A tryptophan set in a helix, with several tyrosines nearby, is the landmark of this site on a DUF5348 domain-containing protein from Pseudomonadota. The binder is a 118-residue nanobody. All the structures and binding effects here are computed, not measured.

Target: MKYKDGTDIAPGDILSIDGVYRGKVIASMDTGRYLPGEESWSYLLHSIMVDTDFAGLVYYTHDACDELELLRRP

Starting nanobody: EVQLVESGGGLVQPGRSLTLSCAASGFTDDDLWEGWYRQAPGKQRELVAAIVNERLVYADSVKGRFTISRDNAKNSIYLQMNSLRPEDTALYYCARDRERPSYTQLVWGQGTQVTVSS

A model of the two together, with the target as the first chain:
């Protein structure tokens, strides 16, 4: 999965969601990259897992990428 | 509204068996994936077993000992745990997806404690 500018979404990214919410990417199954200790999400095979301020852990698909905006990459 | 309720945890001796149950209620969508996770004190949460589009997934540490199953008529999943070891001691959670308009929420139960000790 990618942001609008073509950059891959990566673990550790701090996101704006719908312009009003915040989240932190914990797993990117598409690229096989995970925050330490989050590797067990790999069984989902696709998309990303995000820890959000509005609903805890959520799973985003390609259809939802437009709602996600990179705020900061540590 | 939506709820997952685990049961079946307890204190057991090594080598014994337990069956965990997770009853789902209030969901109006078809699920794509559901499973069991565990978290021991001082450790990160880890996958134990999952059902993903009819595919069964097990952590290497539990293969051959644990079996996940689903009863669609009861909206429930189960974890049969055989040959329990002290290292299986953890808080066990069930989880299920819940489809929302623009994302899929991961819904968790409260957890049920499994303690394996002599």
């Amino acid at each position: 999965m990618k942001y609008k500018d073509g950059t891959d979404i990566a673990p550790g990214d701090i996101l704006s969601i719908d312009g009003v919410y915040r989240g932190k990417v914990i797993a990117s199954m598409d690229t096989g990259r995970y925050l330490p200790g989050e590797e067990s999400w790999s069984y989902l095979l696709h998309s990303i897992m995000v820890d959000t301020d509005f609903a805890g852990l959520v799973y985003y698909t390609h259809d939802a990428c437009d709602e996600l905006e990179l705020l900061r990459r540590p | 509204e939506v709820q997952l309720v685990e049961s079946g945890g307890g204190l057991v001796q090594p080598g014994r068996s337990l069956t965990l149950s997770c009853a789902a209620s209030g969901f109006t969508d078809d699920d794509l994936w559901e499973g069991w996770y565990r978290q021991a004190p001082g450790k990160q949460r880890e996958l134990v077993a999952a059902i993903v589009n009819e595919r069964l997934v097990y952590a290497d540490s539990v293969k051959g000992r644990f079996t996940i199953s689903r009863d669609n008529a009861k909206n429930s999943i189960y974890l049969q745990m055989n040959s329990l070891r002290p290292e299986d001691t953890a808080l066990y959670y069930c989880a299920r997806d819940r489809e929302r308009p623009s994302y899929t929420q991961l819904v968790w139960g409260q957890g049920t404690q499994v303690t394996v000790s002599s």

Numbering is sequential along each chain, with no antibody scheme. Target residues are always labelled as such, and all others belong to the nanobody. Each mutant is built on the current lead and compared with it.

## Mutant 1

The R55E variant is predicted to associate with the target more readily than the starting design, which has no reliable binding pose. The mutation reverses a charge in CDR2, but E55 makes no lasting contact with the target, so the contacts don't explain the gain. This becomes the current lead.

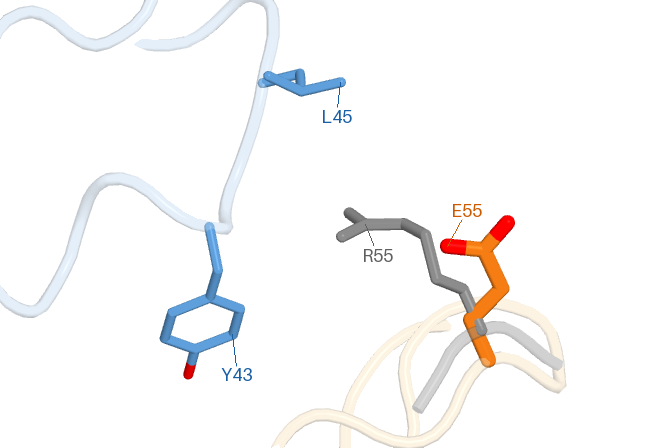
R55E with target Y43 and L45, showing the old side chain in gray, the new one in orange and target residues in blue. Here and below, any dashes link polar atoms that lie close in one sampled model; some don't hold up in repeat predictions, and the text doesn't count them.

## Mutant 2

Y103F+T104L+L106Y is expected to lose a great deal of affinity. In the lead's CDR3, Y103 rests against target F54, V58 and Y60, while T104 and L106 form backbone-to-backbone hydrogen bonds with target Y59 and L57, respectively. CDR3 thus runs along a target strand. With all three positions changed, no dependable pose emerges.

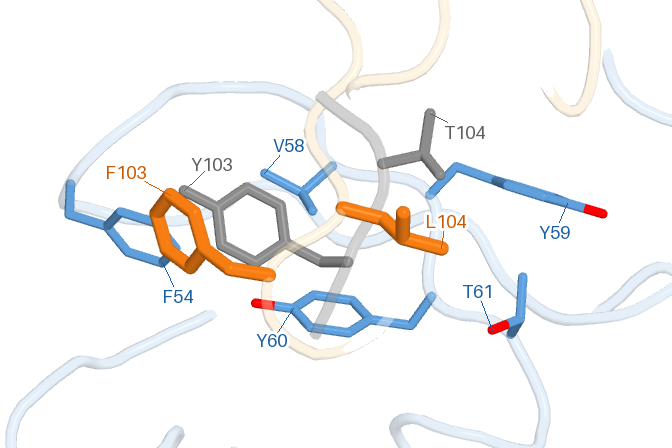
Y103F and T104L with target F54, V58, Y59, Y60 and T61.

## Mutant 3

N53G+T104P+L106M sharply weakens predicted binding, and the nanobody cannot be placed reliably. N53, in CDR2, has no stable contact to lose. Proline is a natural suspect, since it lacks the backbone NH used in strand pairing and replaces a residue bonded to target Y59, but it isn't tested alone.

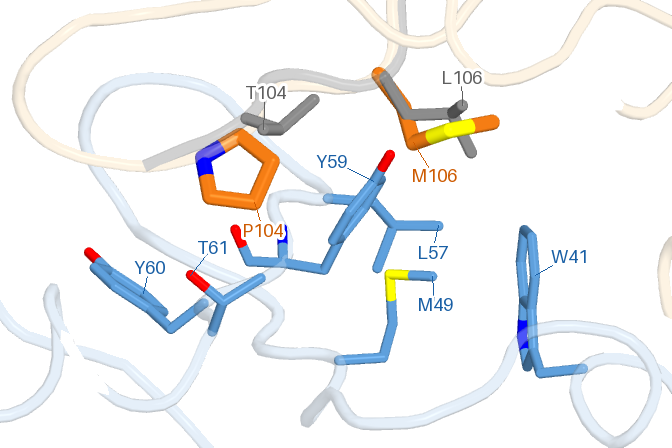
L106M and T104P overlaid on the lead's pose, with target W41, M49, L57 and Y59.

## Mutant 4

For S102I+Y103R+T104E, the model expects binding to fall steeply. Isoleucine lacks the hydroxyl of S102, which hydrogen-bonds to target E67, and the other two mutations bring charges to a largely aromatic surface. Either could be costly, though the pose is too uncertain to tell.

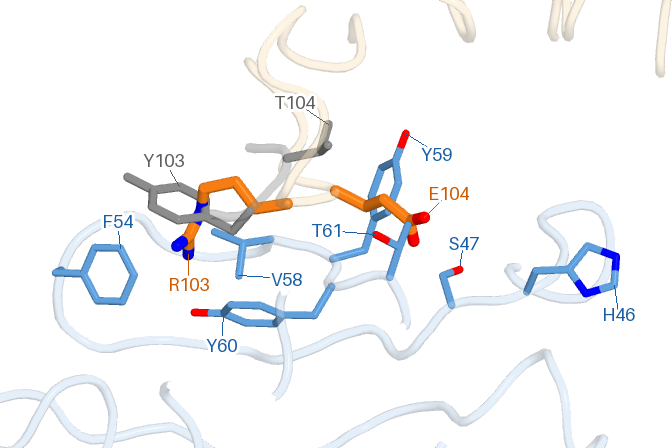
Y103R and T104E overlaid on the lead's pose, with target F54, V58, Y59 and Y60.

## Mutant 5

With S102Q+Y103V+Q105W in place, the binder is predicted to underperform the current lead badly, and it has no clear pose. Valine probably cannot cover the patch that Y103 does, while tryptophan adds considerable bulk where Q105 meets target A55.

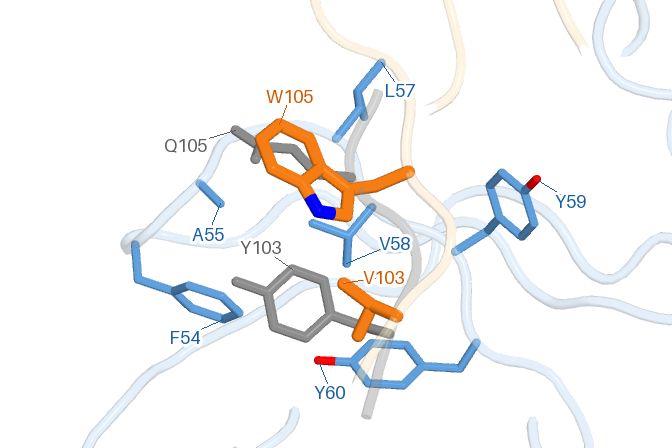
Y103V and Q105W overlaid on the lead's pose, with target F54, A55, V58 and Y60.

## Mutant 6

Here's the takeaway for A50L+S102M+L106M: predicted binding deteriorates. In CDR2, L50 touches target Y43 as alanine does, but nearby V52 loses its contact with that ring. M106 keeps leucine's contacts and adds target M49. M102 merely leans on target E67, so the lost hydrogen bond may outweigh the extra packing.

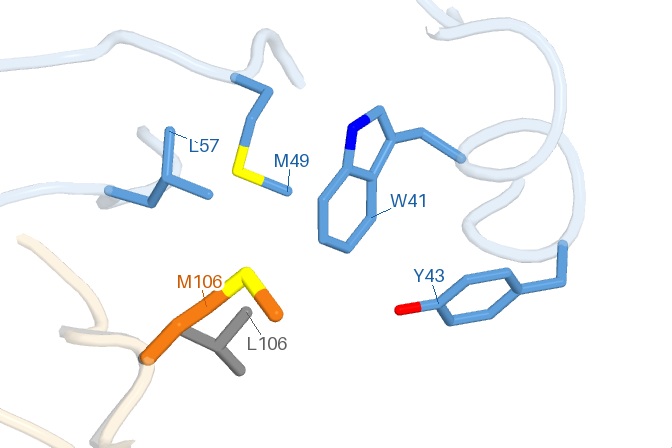
L106M with target W41, Y43, M49 and L57.

## Mutant 7

The W33Y+Y103R+L106V variant is modelled to associate far less readily than the current lead. W33, in CDR1, normally hydrogen-bonds to target Y43 and lies against target Y43 and L44. Shrinking it and L106 while putting a charge at 103 plausibly disturbs several parts of the interface, and no trustworthy pose remains.

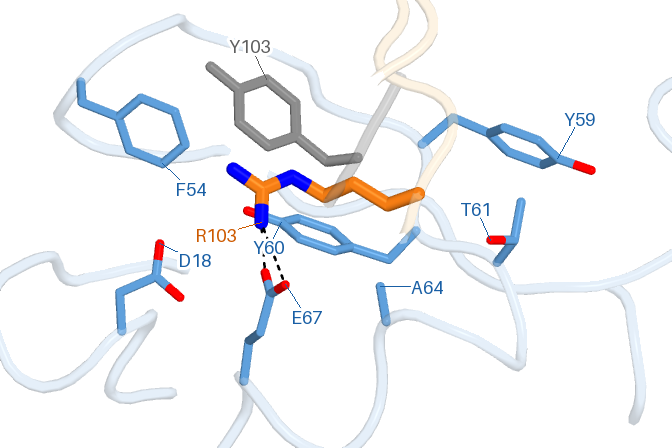
Y103R with target F54, Y59, Y60 and E67.

## Mutant 8

V57F+T104F+Q105I is expected to lose affinity. In the lead, V57 in CDR2 touches target Y43, T104 touches target Y59, and Q105 touches target A55. The replacements are greasier, yet the binding mode becomes uncertain, which suggests that hydrophobicity alone is not enough.

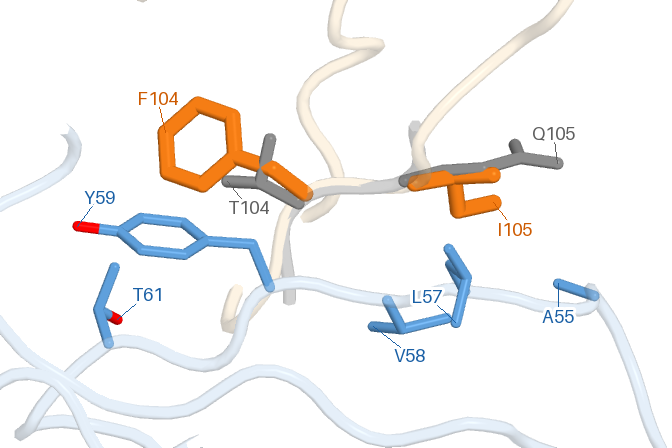
T104F and Q105I with target A55, L57, V58 and Y59.

## Mutant 9

L56K+R98L+S102G weakens computed binding. Positions 56 in CDR2 and 98 in CDR3 make no persistent target contact before or after. G102 gives up the hydrogen bond to target E67 and only grazes target Y60 and A64. That loss, perhaps with a floppier loop, is the likeliest cause.

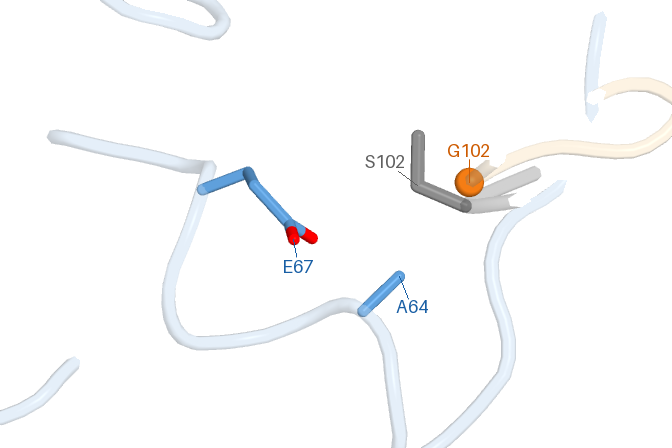
S102G with target A64 and E67.

## Mutant 10

For V52Y+Y103N+T104S, the model expects binding to fall. The mutations enlarge a CDR2 residue that touches target Y43, remove the ring at 103 and trim a methyl group beside target Y59. Without a convincing pose, the blame can't be assigned.

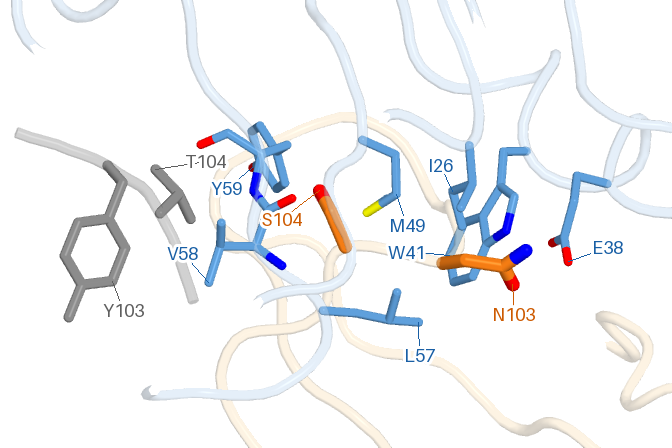
Y103N and T104S overlaid on the lead's pose, with target W41, M49, L57, V58 and Y59.

## Mutant 11

With W33S+Y103I+T104E in place, the binder falls far short of the current lead in predicted binding, and its placement is unresolved. Two aromatic side chains go at once, one from target Y43 and L44 and the other from target F54, V58 and Y60. Their smaller replacements probably bury much less surface.

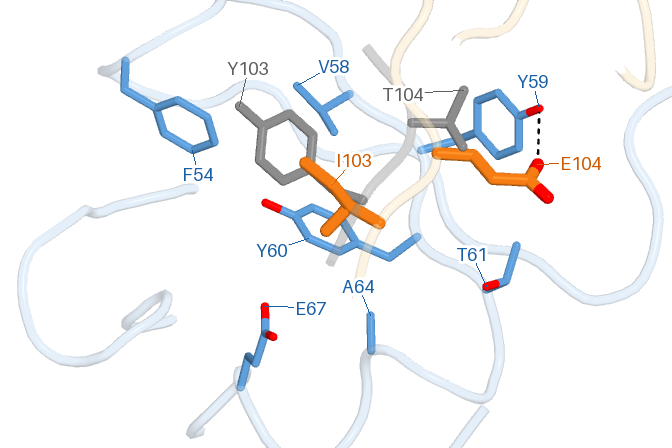
Y103I and T104E with target F54, V58, Y59 and Y60.

## Mutant 12

The takeaway for T104I is that predicted binding holds about steady. Isoleucine keeps both the backbone hydrogen bond and the packing with target Y59. Both residues are beta-branched and suit a strand, so the threonine hydroxyl looks dispensable. The lead stays as it is.

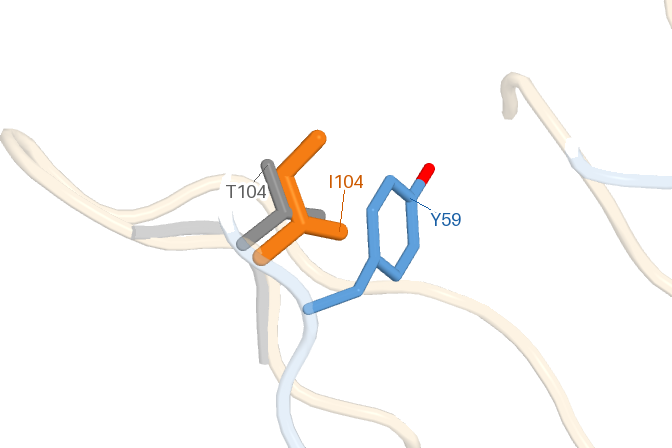
T104I with target Y59.

## Mutant 13

The Y103F variant is predicted to associate less readily than the current lead. Only a hydroxyl is removed, yet the pose becomes unreliable. Y103 shows packing with target F54, V58 and Y60 but no hydrogen bond to the target, so its contacts leave this result unexplained.

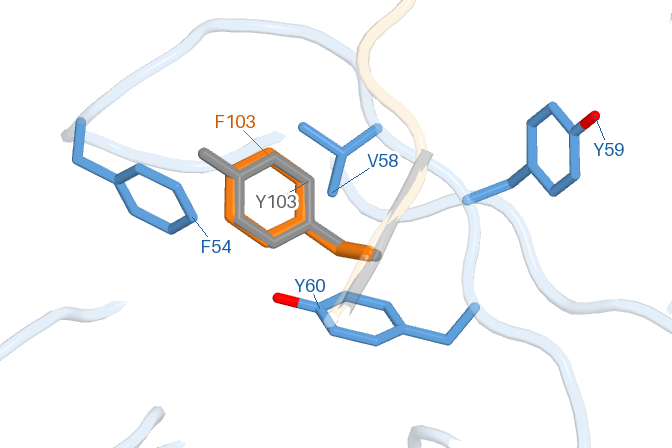
Y103F with target F54, V58, Y59 and Y60.

## Mutant 14

S102T+T104Y+L106I is expected to gain affinity. T102 keeps the hydrogen bond to target E67 and adds packing there, while Y104 reaches target T61 as well as target Y59. I106 trades target W41 for target M49 and Y59, and both backbone bonds survive.

Elsewhere in CDR3, D97 picks up target Y59 and Q105 leaves target A55. Broader packing around intact hydrogen bonds may explain the gain. All three mutations are carried forward.

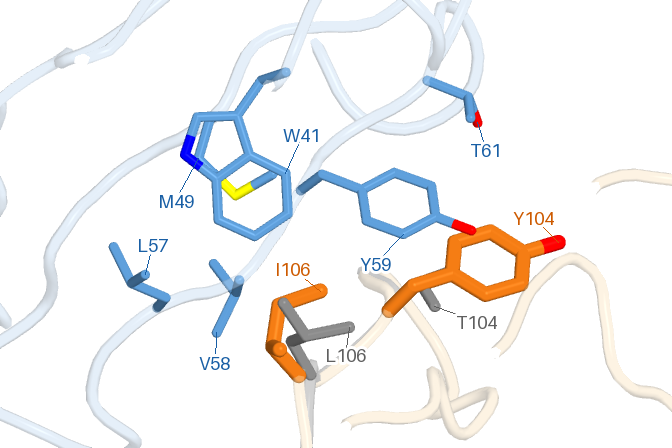
L106I and T104Y with target W41, M49, L57, Y59 and T61.

## Mutant 15

V52K+T102S+Y104I greatly improves predicted binding. K52 drops valine's contact with target Y43, S102 keeps just the hydrogen bond to target E67, and I104 holds target Y59 without reaching target T61.

Framework L47 gains a backbone hydrogen bond to target S40, and the I106 side chain shifts from target L57 to target W41. In CDR1, L32 leaves target Y59 and W33 leaves target W41. The nanobody may simply seat better overall, though no single mutation can take the credit. This is the new lead.

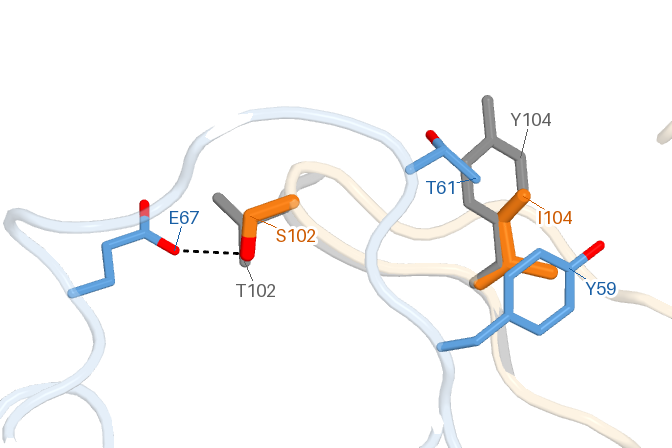
Y104I and T102S with target Y59, T61 and E67.

## Mutant 16

For D97Y+S102G+I106L, the model expects a large drop in binding. D97 hydrogen-bonds to target Y59, whereas Y97 bonds to target Y43 and lies against target L44 and M49. G102 loses the bond to target E67, and L106 exchanges packing with target M49 and Y59 for target L57. The new contacts apparently don't repay the two lost hydrogen bonds.

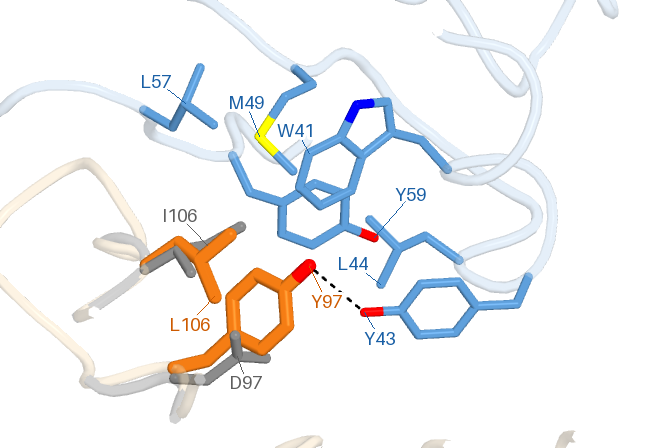
I106L and D97Y with target W41, Y43, L44, M49, L57 and Y59.

## Mutant 17

With K52Q+L56K+I106L in place, the binder is predicted to roughly match the current lead. Neither CDR2 position engages the target consistently. L106 reproduces isoleucine's packing with target W41, M49 and Y59 and its backbone bond to target L57, so either isomer seems to fit. These mutations are not kept.

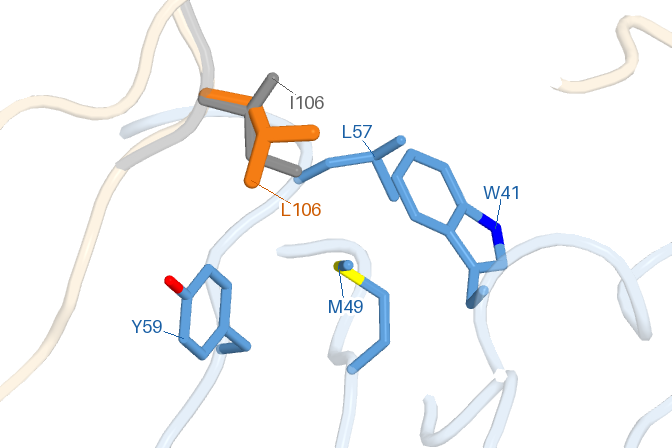
I106L with target W41, M49, L57 and Y59.

## Mutant 18

Here's the takeaway for Y103F on this lead: computed binding is about unchanged. F103 covers target F54, V58 and Y60 just as tyrosine does. The same mutation hurts in mutant 13, so the hydroxyl's value seems to depend on the rest of the interface. The lead retains tyrosine.

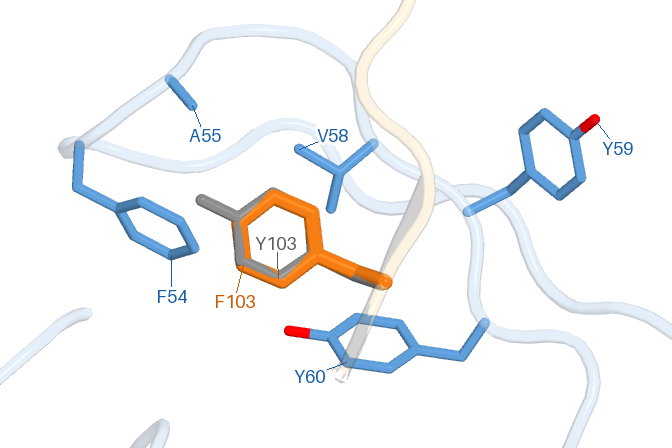
Y103F with target F54, A55, V58, Y59 and Y60.

## Mutant 19

The Y103W+I104L+I106R variant is predicted to associate far less readily than the current lead, with no credible pose. Arginine brings a charge to where I106 nestles among target W41, M49 and Y59. That is a likely problem, though the larger ring at 103 or the leucine at 104 could contribute.

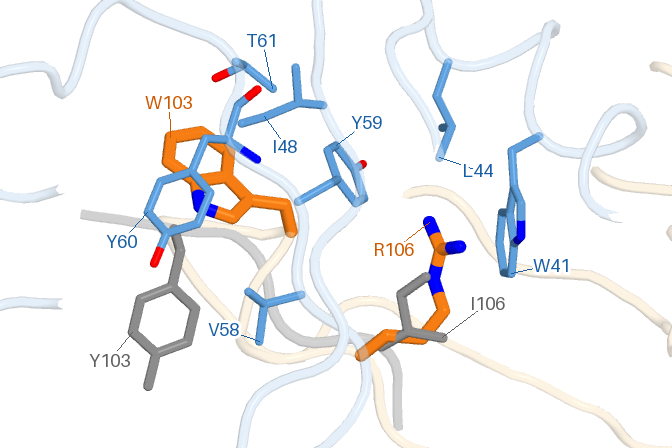
Y103W and I106R overlaid on the lead's pose, with target W41, V58, Y59 and Y60.

## What this target wants

The best design overall is mutant 15, which differs from the start by V52K+R55E+T104I+L106I. It is predicted to bind far better than the starting nanobody, and its interface is modelled with confidence.

Final nanobody: EVQLVESGGGLVQPGRSLTLSCAASGFTDDDLWEGWYRQAPGKQRELVAAIKNEELVYADSVKGRFTISRDNAKNSIYLQMNSLRPEDTALYYCARDRERPSYIQIVWGQGTQVTVSS

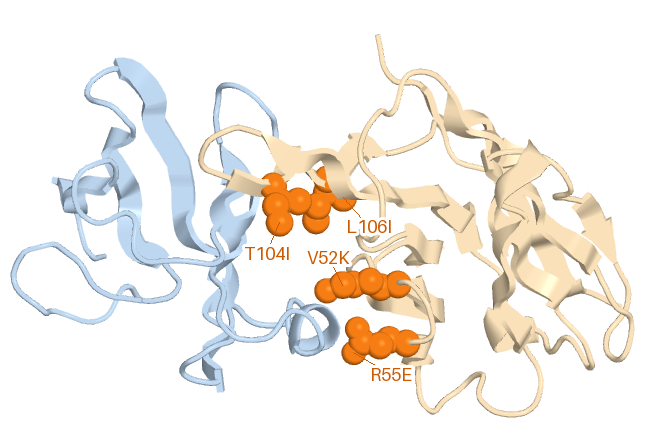
The final complex, with the target in pale blue, the nanobody in pale orange and side chains that differ from the start as orange spheres.

The predictions favor a CDR3 that pairs with the target strand, through backbone bonds from 104 to target Y59 and from 106 to target L57. Isoleucine suits 104, where threonine and tyrosine are also accommodated. Isoleucine or leucine at 106 fits among target W41, M49 and Y59. Position 103 does best with tyrosine over target F54, V58 and Y60, with phenylalanine matching it only in the later background. The favored polar contacts are serine or threonine at 102 for target E67 and aspartate at 97 for target Y59.

Outside CDR3, W33, Y37, L47, A50 and V57 surround target Y43, while Y37 and W108 meet target W41. These look worth preserving, although none is tested alone. K52 and E55 are worth keeping too, despite having no stable target contact.

The predictions disfavor charges at 103, 104 or 106, proline at 104, a non-aromatic residue at 103 and loss of the hydroxyl at 102. Those warnings all come from combined mutations, so treat them as trends. What the model prefers is moderately sized hydrophobic side chains around intact strand pairing, with the hydrogen bonds to target Y59 and E67 left in place.